Fitting a minibinder to a halobacterial DUF7344 protein

The surface covered by the binder ran along an exposed helix of the target, across the loop that follows it, and out to a few charged residues near the end of the chain. That target was a DUF7344 domain-containing protein from Halobacteria, and its partner was a helical minibinder of 94 residues. However plausible they seem, the structures and binding effects described here were computed, not measured.

Target sequence: MADDRFYRALASSHRRRLLYYLLDHEETTVEELASVLSGWEATTAGTMYETEDRSALRLRLLHSHLPQLAETGLITYDSNAGTVRLEPLHPRVTHVIQQSVEAERPEGLG

Starting binder: MSLKELLIKIVERIIKKIEKEAKEEKEGEIDIYYEDVDLSPEQAKKIGKSVLKALKEEDEDNLEKAIDIVFFWLGIFGLPKYAKKLKKAVKKAN

Here is the predicted structure of the unmutated complex.
Amino acid sequence: MADDRFYRALASSHRRRLLYYLLDHEETTVEELASVLSGWEATTAGTMYETEDRSALRLRLLHSHLPQLAETGLITYDSNAGTVRLEPLHPRVTHVIQQSVEAERPEGLG
Amino acid sequence: MSLKELLIKIVERIIKKIEKEAKEEKEGEIDIYYEDVDLSPEQAKKIGKSVLKALKEEDEDNLEKAIDIVFFWLGIFGLPKYAKKLKKAVKKAN
């Protein structure tokens, strides 16, 4: 797996959160991912308004995030079943995913 | 029970759980759920009140966003029974 592709996969908050969710939910659906990411964004923003809707997130998953993650070999996306599965990862990769989400946290003054 | 009634119950239960955990913690140490997703008790209560208000106003767009927020919260607070109930209620409402 190329280092550039792995770094690119972690450059988007949506892709980091998607991978983080899959660590505990090895297989899920595109619909569930869209819902989780929408709810995560609204919760972090502290408002249910002016954040990206589930339908918009679903389109970004289908056209951008899932293809990019599948290219890295981190996930398998079955477009017929609408399912997304996390591939087996080395523990170091799992740790990097976890740390990348924790690094999003605004520390103190943000 | 209607979808709206279920969402209200879940939000209220989670807010009570957050308040209880914050009191037991005392010293600003956040349990692993808060640290992992950067969710403070104050922020959770703020968005929760907004969700409850929106559900009472019967706005269809707010309902979809409320479902997403609640579903995410059920994941971070480890409440799979409620997650299953919510999935069922959403299917029936469609």

At the outset, the binder's fourth helix lay against the exposed target helix, its third helix met the loop around target M48, and its second helix and the following loop reached toward target Y20, W40 and R105. Each mutant carried swaps in the binder and was compared with the template, meaning the best design up to that point.

The first mutant combined D36R and F71T, and predicted affinity increased. Binder D36 had hydrogen-bonded to target Y20 but sat near the like charge of E102, whereas arginine only grazed that area. On the fourth helix, threonine rested on target S35, where phenylalanine had leaned on E32 and V36. Relief of charge repulsion may have helped, though neither swap was tested alone. This became the template.

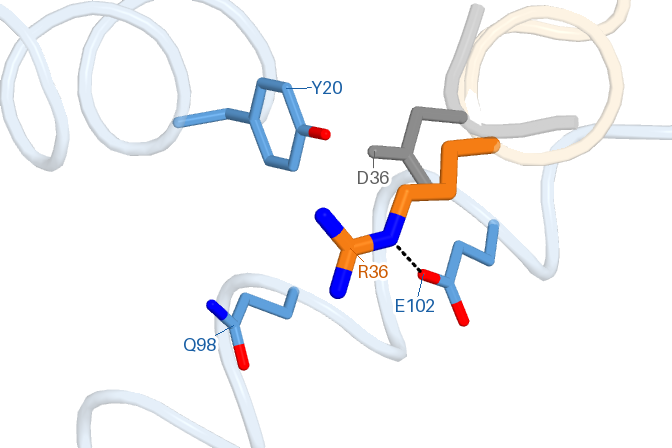
D36R near target Y20, Q98 and E102, with the old side chain gray, the new one orange and target residues blue. Dashes in these pictures mark polar contacts in a single prediction; the text counts only contacts that most of the models share.

Y33Q with E64R left predicted affinity about the same, so the template stayed. Binder position 33 had no lasting contact either way. Arginine at 64 gave up a salt bridge to target R54 and put like charges together, yet it lay against R54 and hydrogen-bonded to target S35. That salt bridge seemed replaceable.

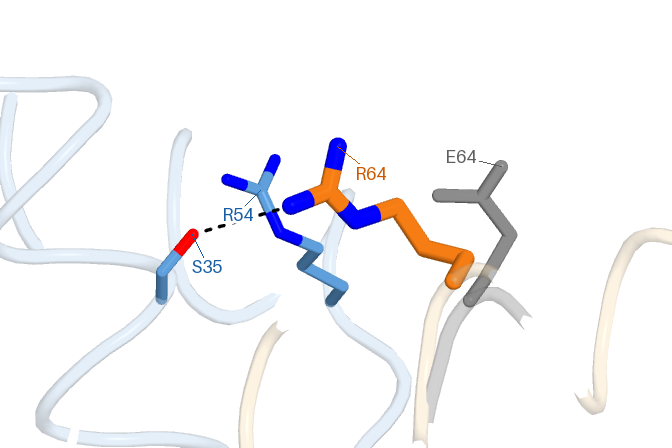
E64R beside target S35 and R54.

The mutant with V37I and I67M was expected to be a weaker binder and was set aside. Binder V37 had nestled against target W40, but isoleucine only brushed it, while position 67 remained at the fringe of target R54. Perhaps even one extra carbon spoiled the fit at 37.

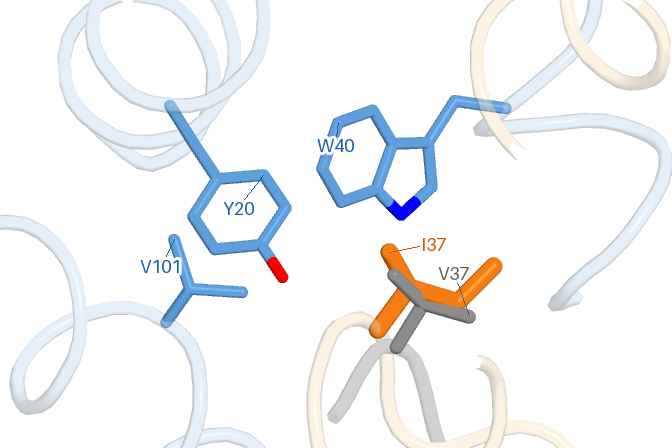
V37I with target Y20, W40 and V101.

Next came S50F and F72N, and predicted affinity decreased sharply. No reliable binding arrangement emerged, leaving only the old contacts to reason from. Binder F72 had covered target V36, G39, W40 and T43. Glycine leaves a hollow on a helix that a ring can fill, and a small polar asparagine would probably fill it poorly. New bulk at 50, beside target M48, could also have interfered.

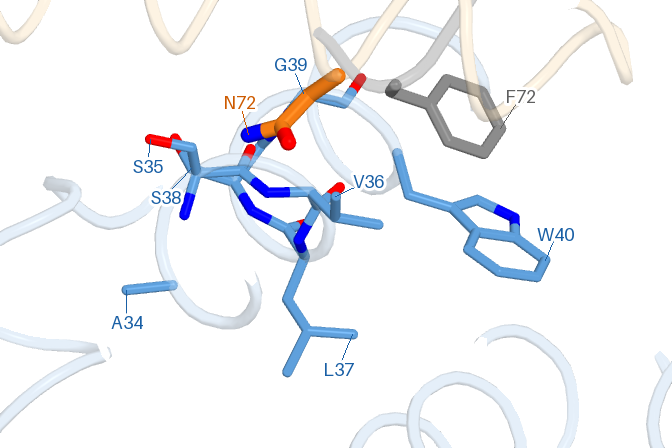
F72N laid onto the template's pose, near target V36, G39 and W40.

Pairing F72R with K87R was predicted to diminish binding greatly, and again the binder could not be placed with confidence. Position 87, formerly salt-bridged to target E32, kept its positive charge. The likelier cause was therefore a charged side chain replacing the ring on a largely nonpolar patch.

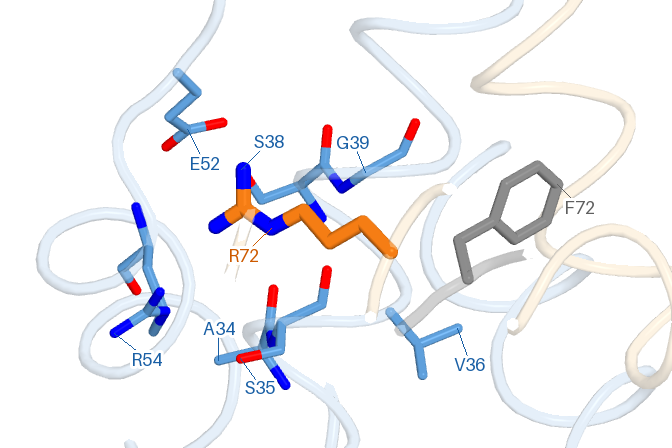
F72R superimposed on the template's pose, with target S35, V36, S38 and G39.

With K65L and D68I, the design was expected to be a far weaker binder, and its placement was uncertain. In the template, K65 hydrogen-bonded to target S38, T51 and the backbone of E52, while D68 bonded to target S35 and S38 and paired with R54. Hydrocarbon side chains can do none of this, so together the swaps presumably dismantled that polar network.

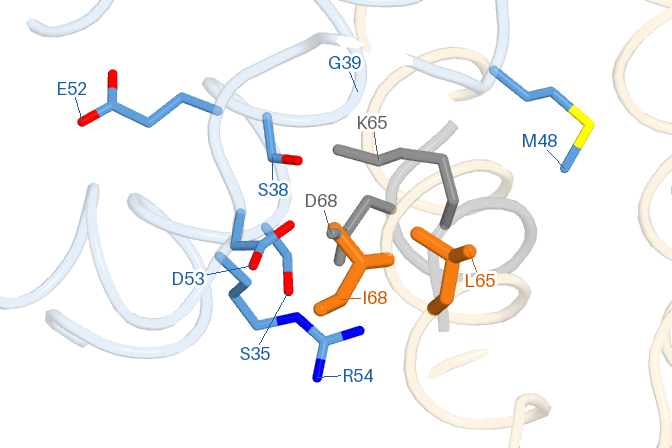
K65L and D68I overlaid on the template's pose, among target S35, S38, E52 and R54.

D38Q, L39I and N62L together were predicted to boost binding. Binder residue 38 shifted from target R105 and P106 to E104, and residue 39 stayed on target T43. Leucine at 62 traded a hydrogen bond to target Y49 for nonpolar contact with M48 and Y49, while binder S50 and I69 also closed on that methionine. A snugger enclosure of M48 was a plausible reason, but the credit belonged to the set. All three swaps entered the template.

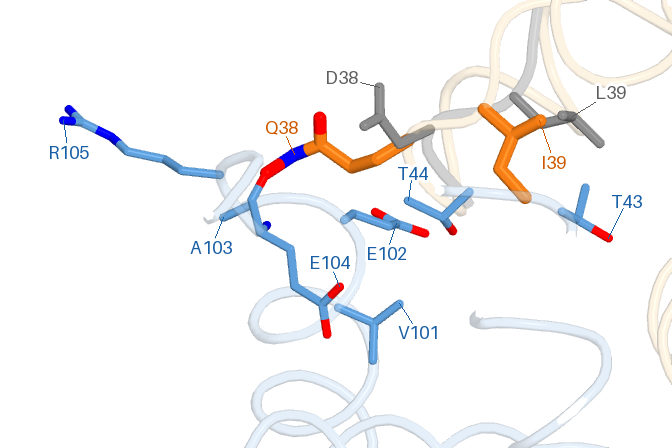
D38Q and L39I near target T43, E104 and R105.

Predicted affinity held roughly steady with A44M and D68N, which were not kept. The methionine merely skimmed target T43. Asparagine at 68 lost the salt bridge to target R54 but still hydrogen-bonded to S35 and lay against S38, suggesting that shape and polarity mattered more there than charge.

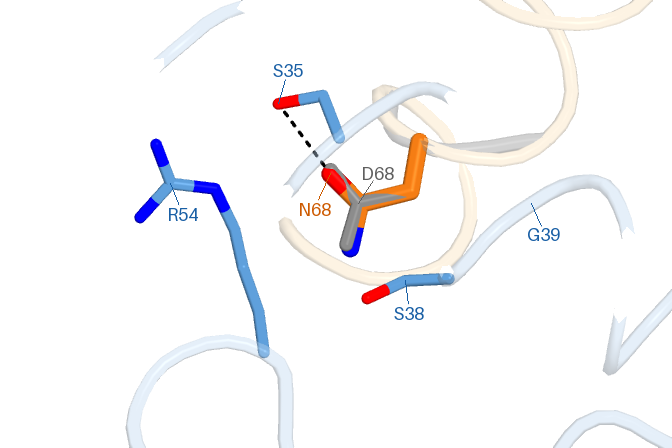
D68N with target S35, S38 and R54.

Q38L, I47L and A66R brought a large decrease in predicted affinity. Binder I47 had spanned target T43, G46, T47 and M48, whereas leucine held only T43. Although the new arginine reached target M48, binder S50 and A54 came away from it, and residue 38 moved onto target E102 and R105. The fit around the target loop had apparently loosened.

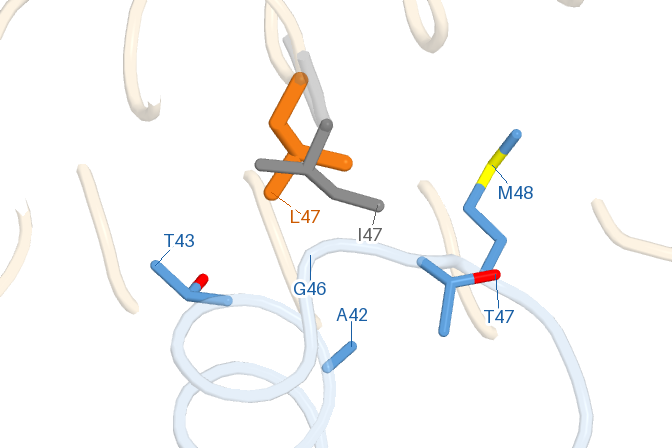
I47L beside target T43, G46, T47 and M48.

A mutant carrying I47V, F72Y and W73L was expected to bind about as well as the template, which stayed in place. Valine retained much of the contact with the target loop, and tyrosine still covered target G39, W40 and T43 while adding a hydrogen bond to W40. Leucine at 73 lost the hydrogen bond to target T43. Keeping a beta-branched residue at 47 and a ring at 72 may have preserved the essentials.

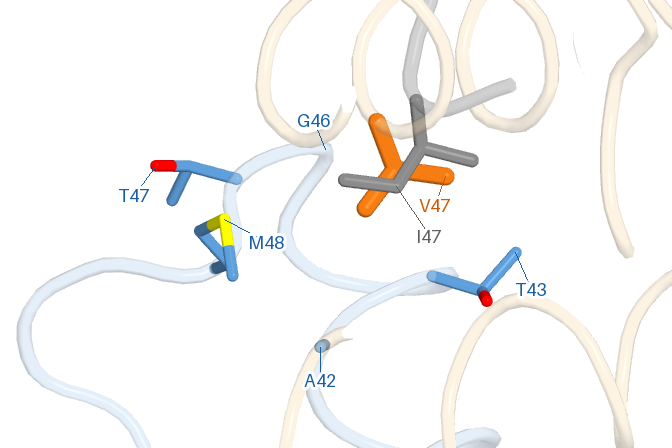
I47V against target A42, T43, G46 and T47.

When E64D, D68N and W73I were combined, predicted affinity decreased. Binder positions 64 and 73 lost steady contact, the salt bridges to target R54 disappeared, and binder K65 let go of target S38 and E52. D68N had been tolerated in other company, so several modest polar losses may have added up.

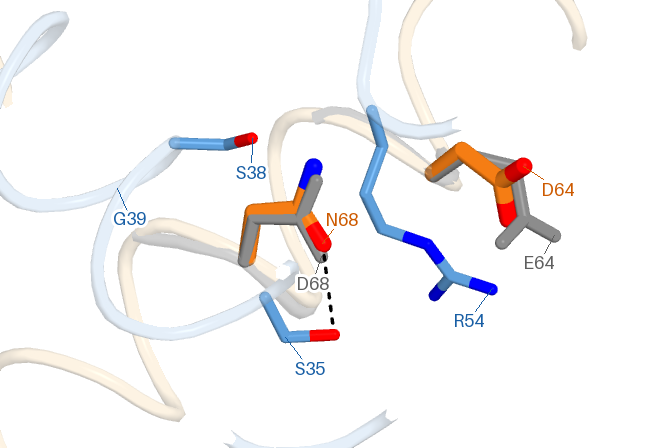
D68N and E64D near target S35, S38 and R54.

I47V with E64D made little difference to predicted binding and was not adopted. Valine no longer reached target M48 but stayed on T43, G46 and T47, and the shorter acid kept the salt bridge to target R54. Both swaps seemed conservative enough to do the old jobs.

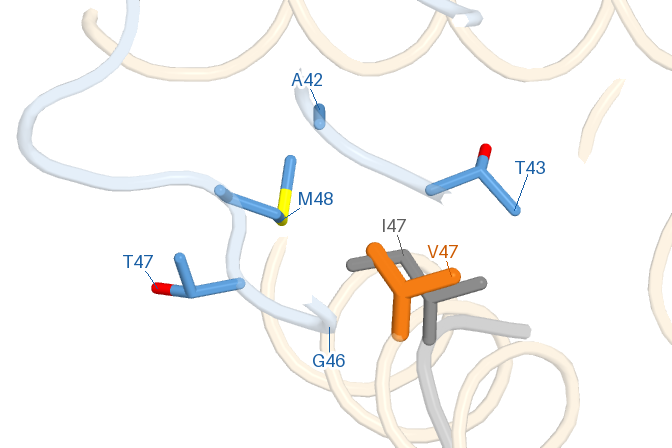
I47V alongside target T43, G46, T47 and M48.

The combination of F72V, G75R and K87R was expected to give a much weaker binder. Valine at 72 touched target V36 and G39 but fell short of W40 and T43. Arginine at 75 hardly engaged target Y21 and H25, and arginine at 87 did not maintain the salt bridge to target E32. This again pointed to the ring at 72, without isolating it.

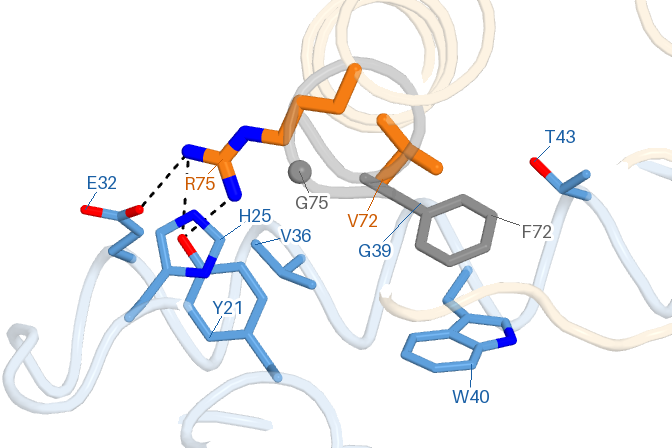
F72V and G75R with target Y21, H25, V36, G39 and W40.

Under V37L, I39T and V51H, predicted affinity decreased steeply. Binder residue 37 left target Y20 and W40, and residue 39 left target T43 for a glancing contact with L109. Histidine at 51 still met target M48, but binder I47 slipped off T47 and M48. This side of the interface appeared to have shifted out of register.

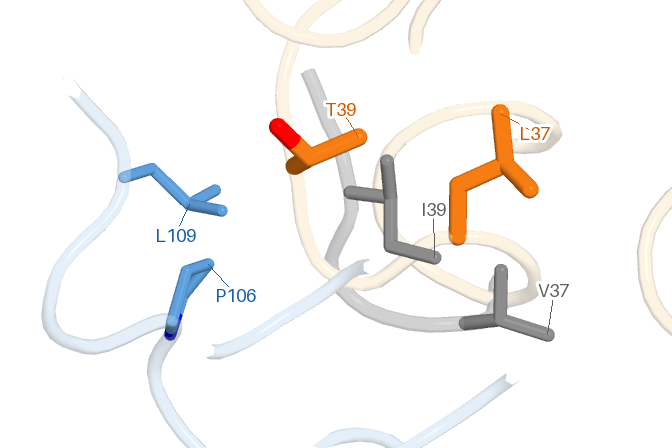
V37L and I39T near target P106 and L109, with the template laid onto the mutant's pose.

R36Y, K46R and I47E were predicted to diminish binding severely. Tyrosine settled on target Y20, but neighboring binder V37 lost both Y20 and W40. Position 46 had little contact to lose. Glutamate at 47 scarcely reached the loop that isoleucine had covered, probably in part because a carboxylate is costly to take out of water.

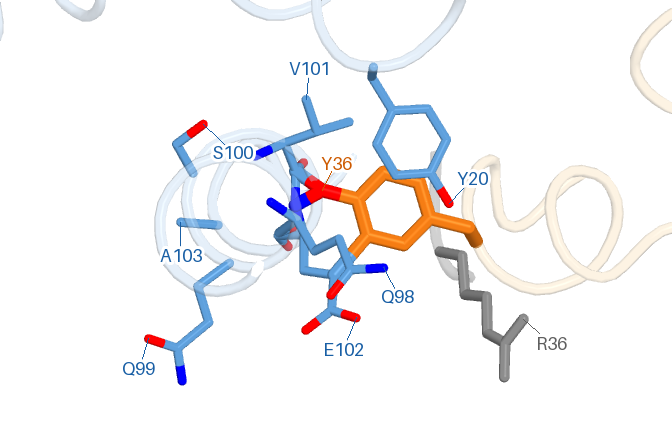
R36Y beside target Y20, V101 and E102.

Q38D and I39L, which restored starting residues, came with K87L, and predicted affinity decreased. The aspartate formed a salt bridge to target R105 and leucine 39 stayed on target T43. However, binder position 87 lost its pairing with target E32, and binder V37 drew away from target Y20. Those losses may have outweighed the new bridge.

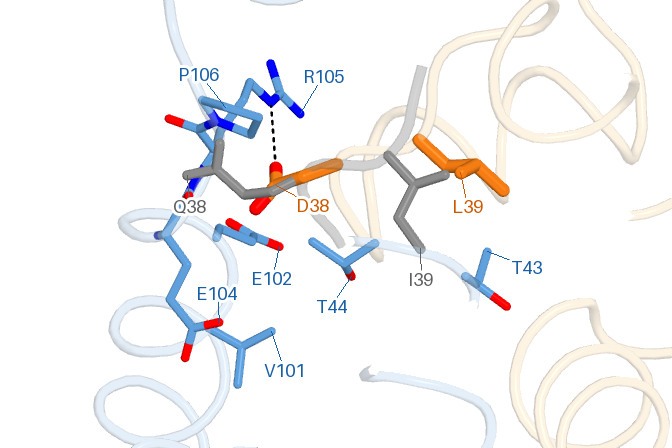
Q38D and I39L with target T43, R105 and P106.

The mutant bearing R36H, W73Y and I76W was expected to be a weaker binder. Histidine hydrogen-bonded to target Y20 and E102, and the new tryptophan lay on target Y20 and W40. Against that, hydrogen bonds to target T43 and T44 disappeared, as did the contact between binder I47 and target M48. These mixed changes did not clearly explain the result.

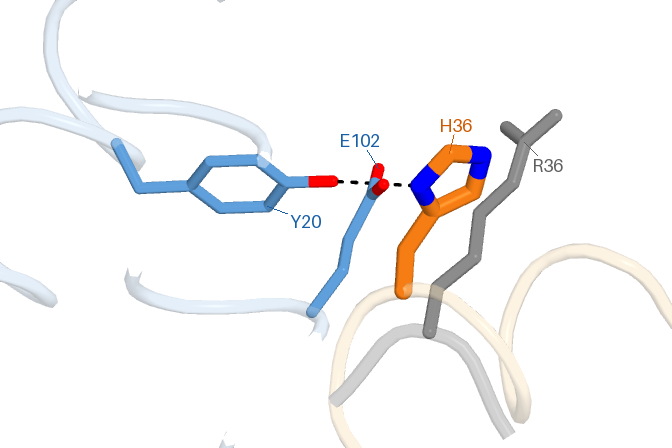
R36H with target Y20 and E102.

E64Y together with K65H was predicted to diminish binding. Tyrosine made no steady contact where glutamate had engaged target R54. Histidine stayed against target M48 but lacked the lysine's hydrogen bonds to target S38, T51 and E52, perhaps because it was too short and rigid to reach them.

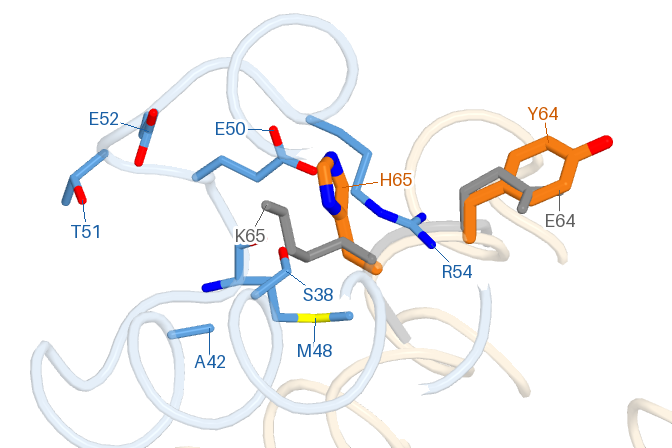
K65H and E64Y among target S38, M48, T51, E52 and R54.

The best design overall was thus the template carrying D36R, D38Q, L39I, N62L and F71T. It was expected to be a far stronger binder than the starting design, and its interface was modelled with confidence.

Final binder: MSLKELLIKIVERIIKKIEKEAKEEKEGEIDIYYERVQISPEQAKKIGKSVLKALKEEDEDLLEKAIDIVTFWLGIFGLPKYAKKLKKAVKKAN

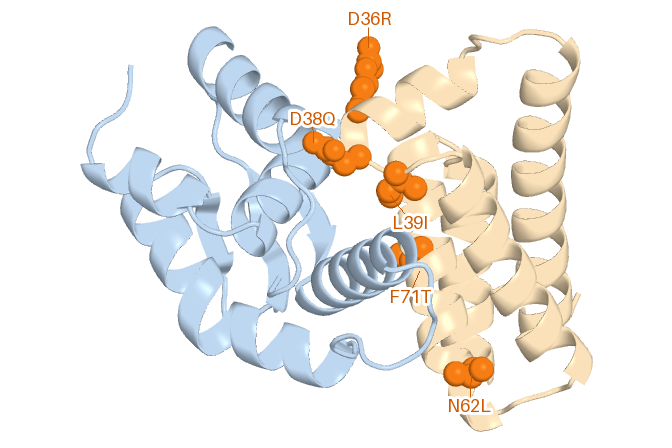
The final complex, with the target pale blue, the binder pale orange and side chains that differ from the start as orange spheres.

For this target, the predictions favored an aromatic ring at binder position 72, phenylalanine or possibly tyrosine, lying over target G39 and W40. Beside it they favored a polar network, with lysine at 65 and aspartate, or perhaps asparagine, at 68 facing target S35 and S38. The target loop around M48 was best served by isoleucine or valine at binder 47, with a nonpolar collar of binder V51, A54, L62 and I69. At the edges, the preferred design had V37 on target Y20 and W40, I39 and W73 on target T43, K87 paired with target E32, and no acid at 36 near target E102.

Since the swaps always came in groups, these preferences remained inferences. The predictions argued against removing the ring at 72, making both 65 and 68 hydrophobic, placing leucine or glutamate at 47, and enlarging 37. They were more forgiving about salt bridges to target R54, and they gave little reward to new contacts at the rim when established ones were lost.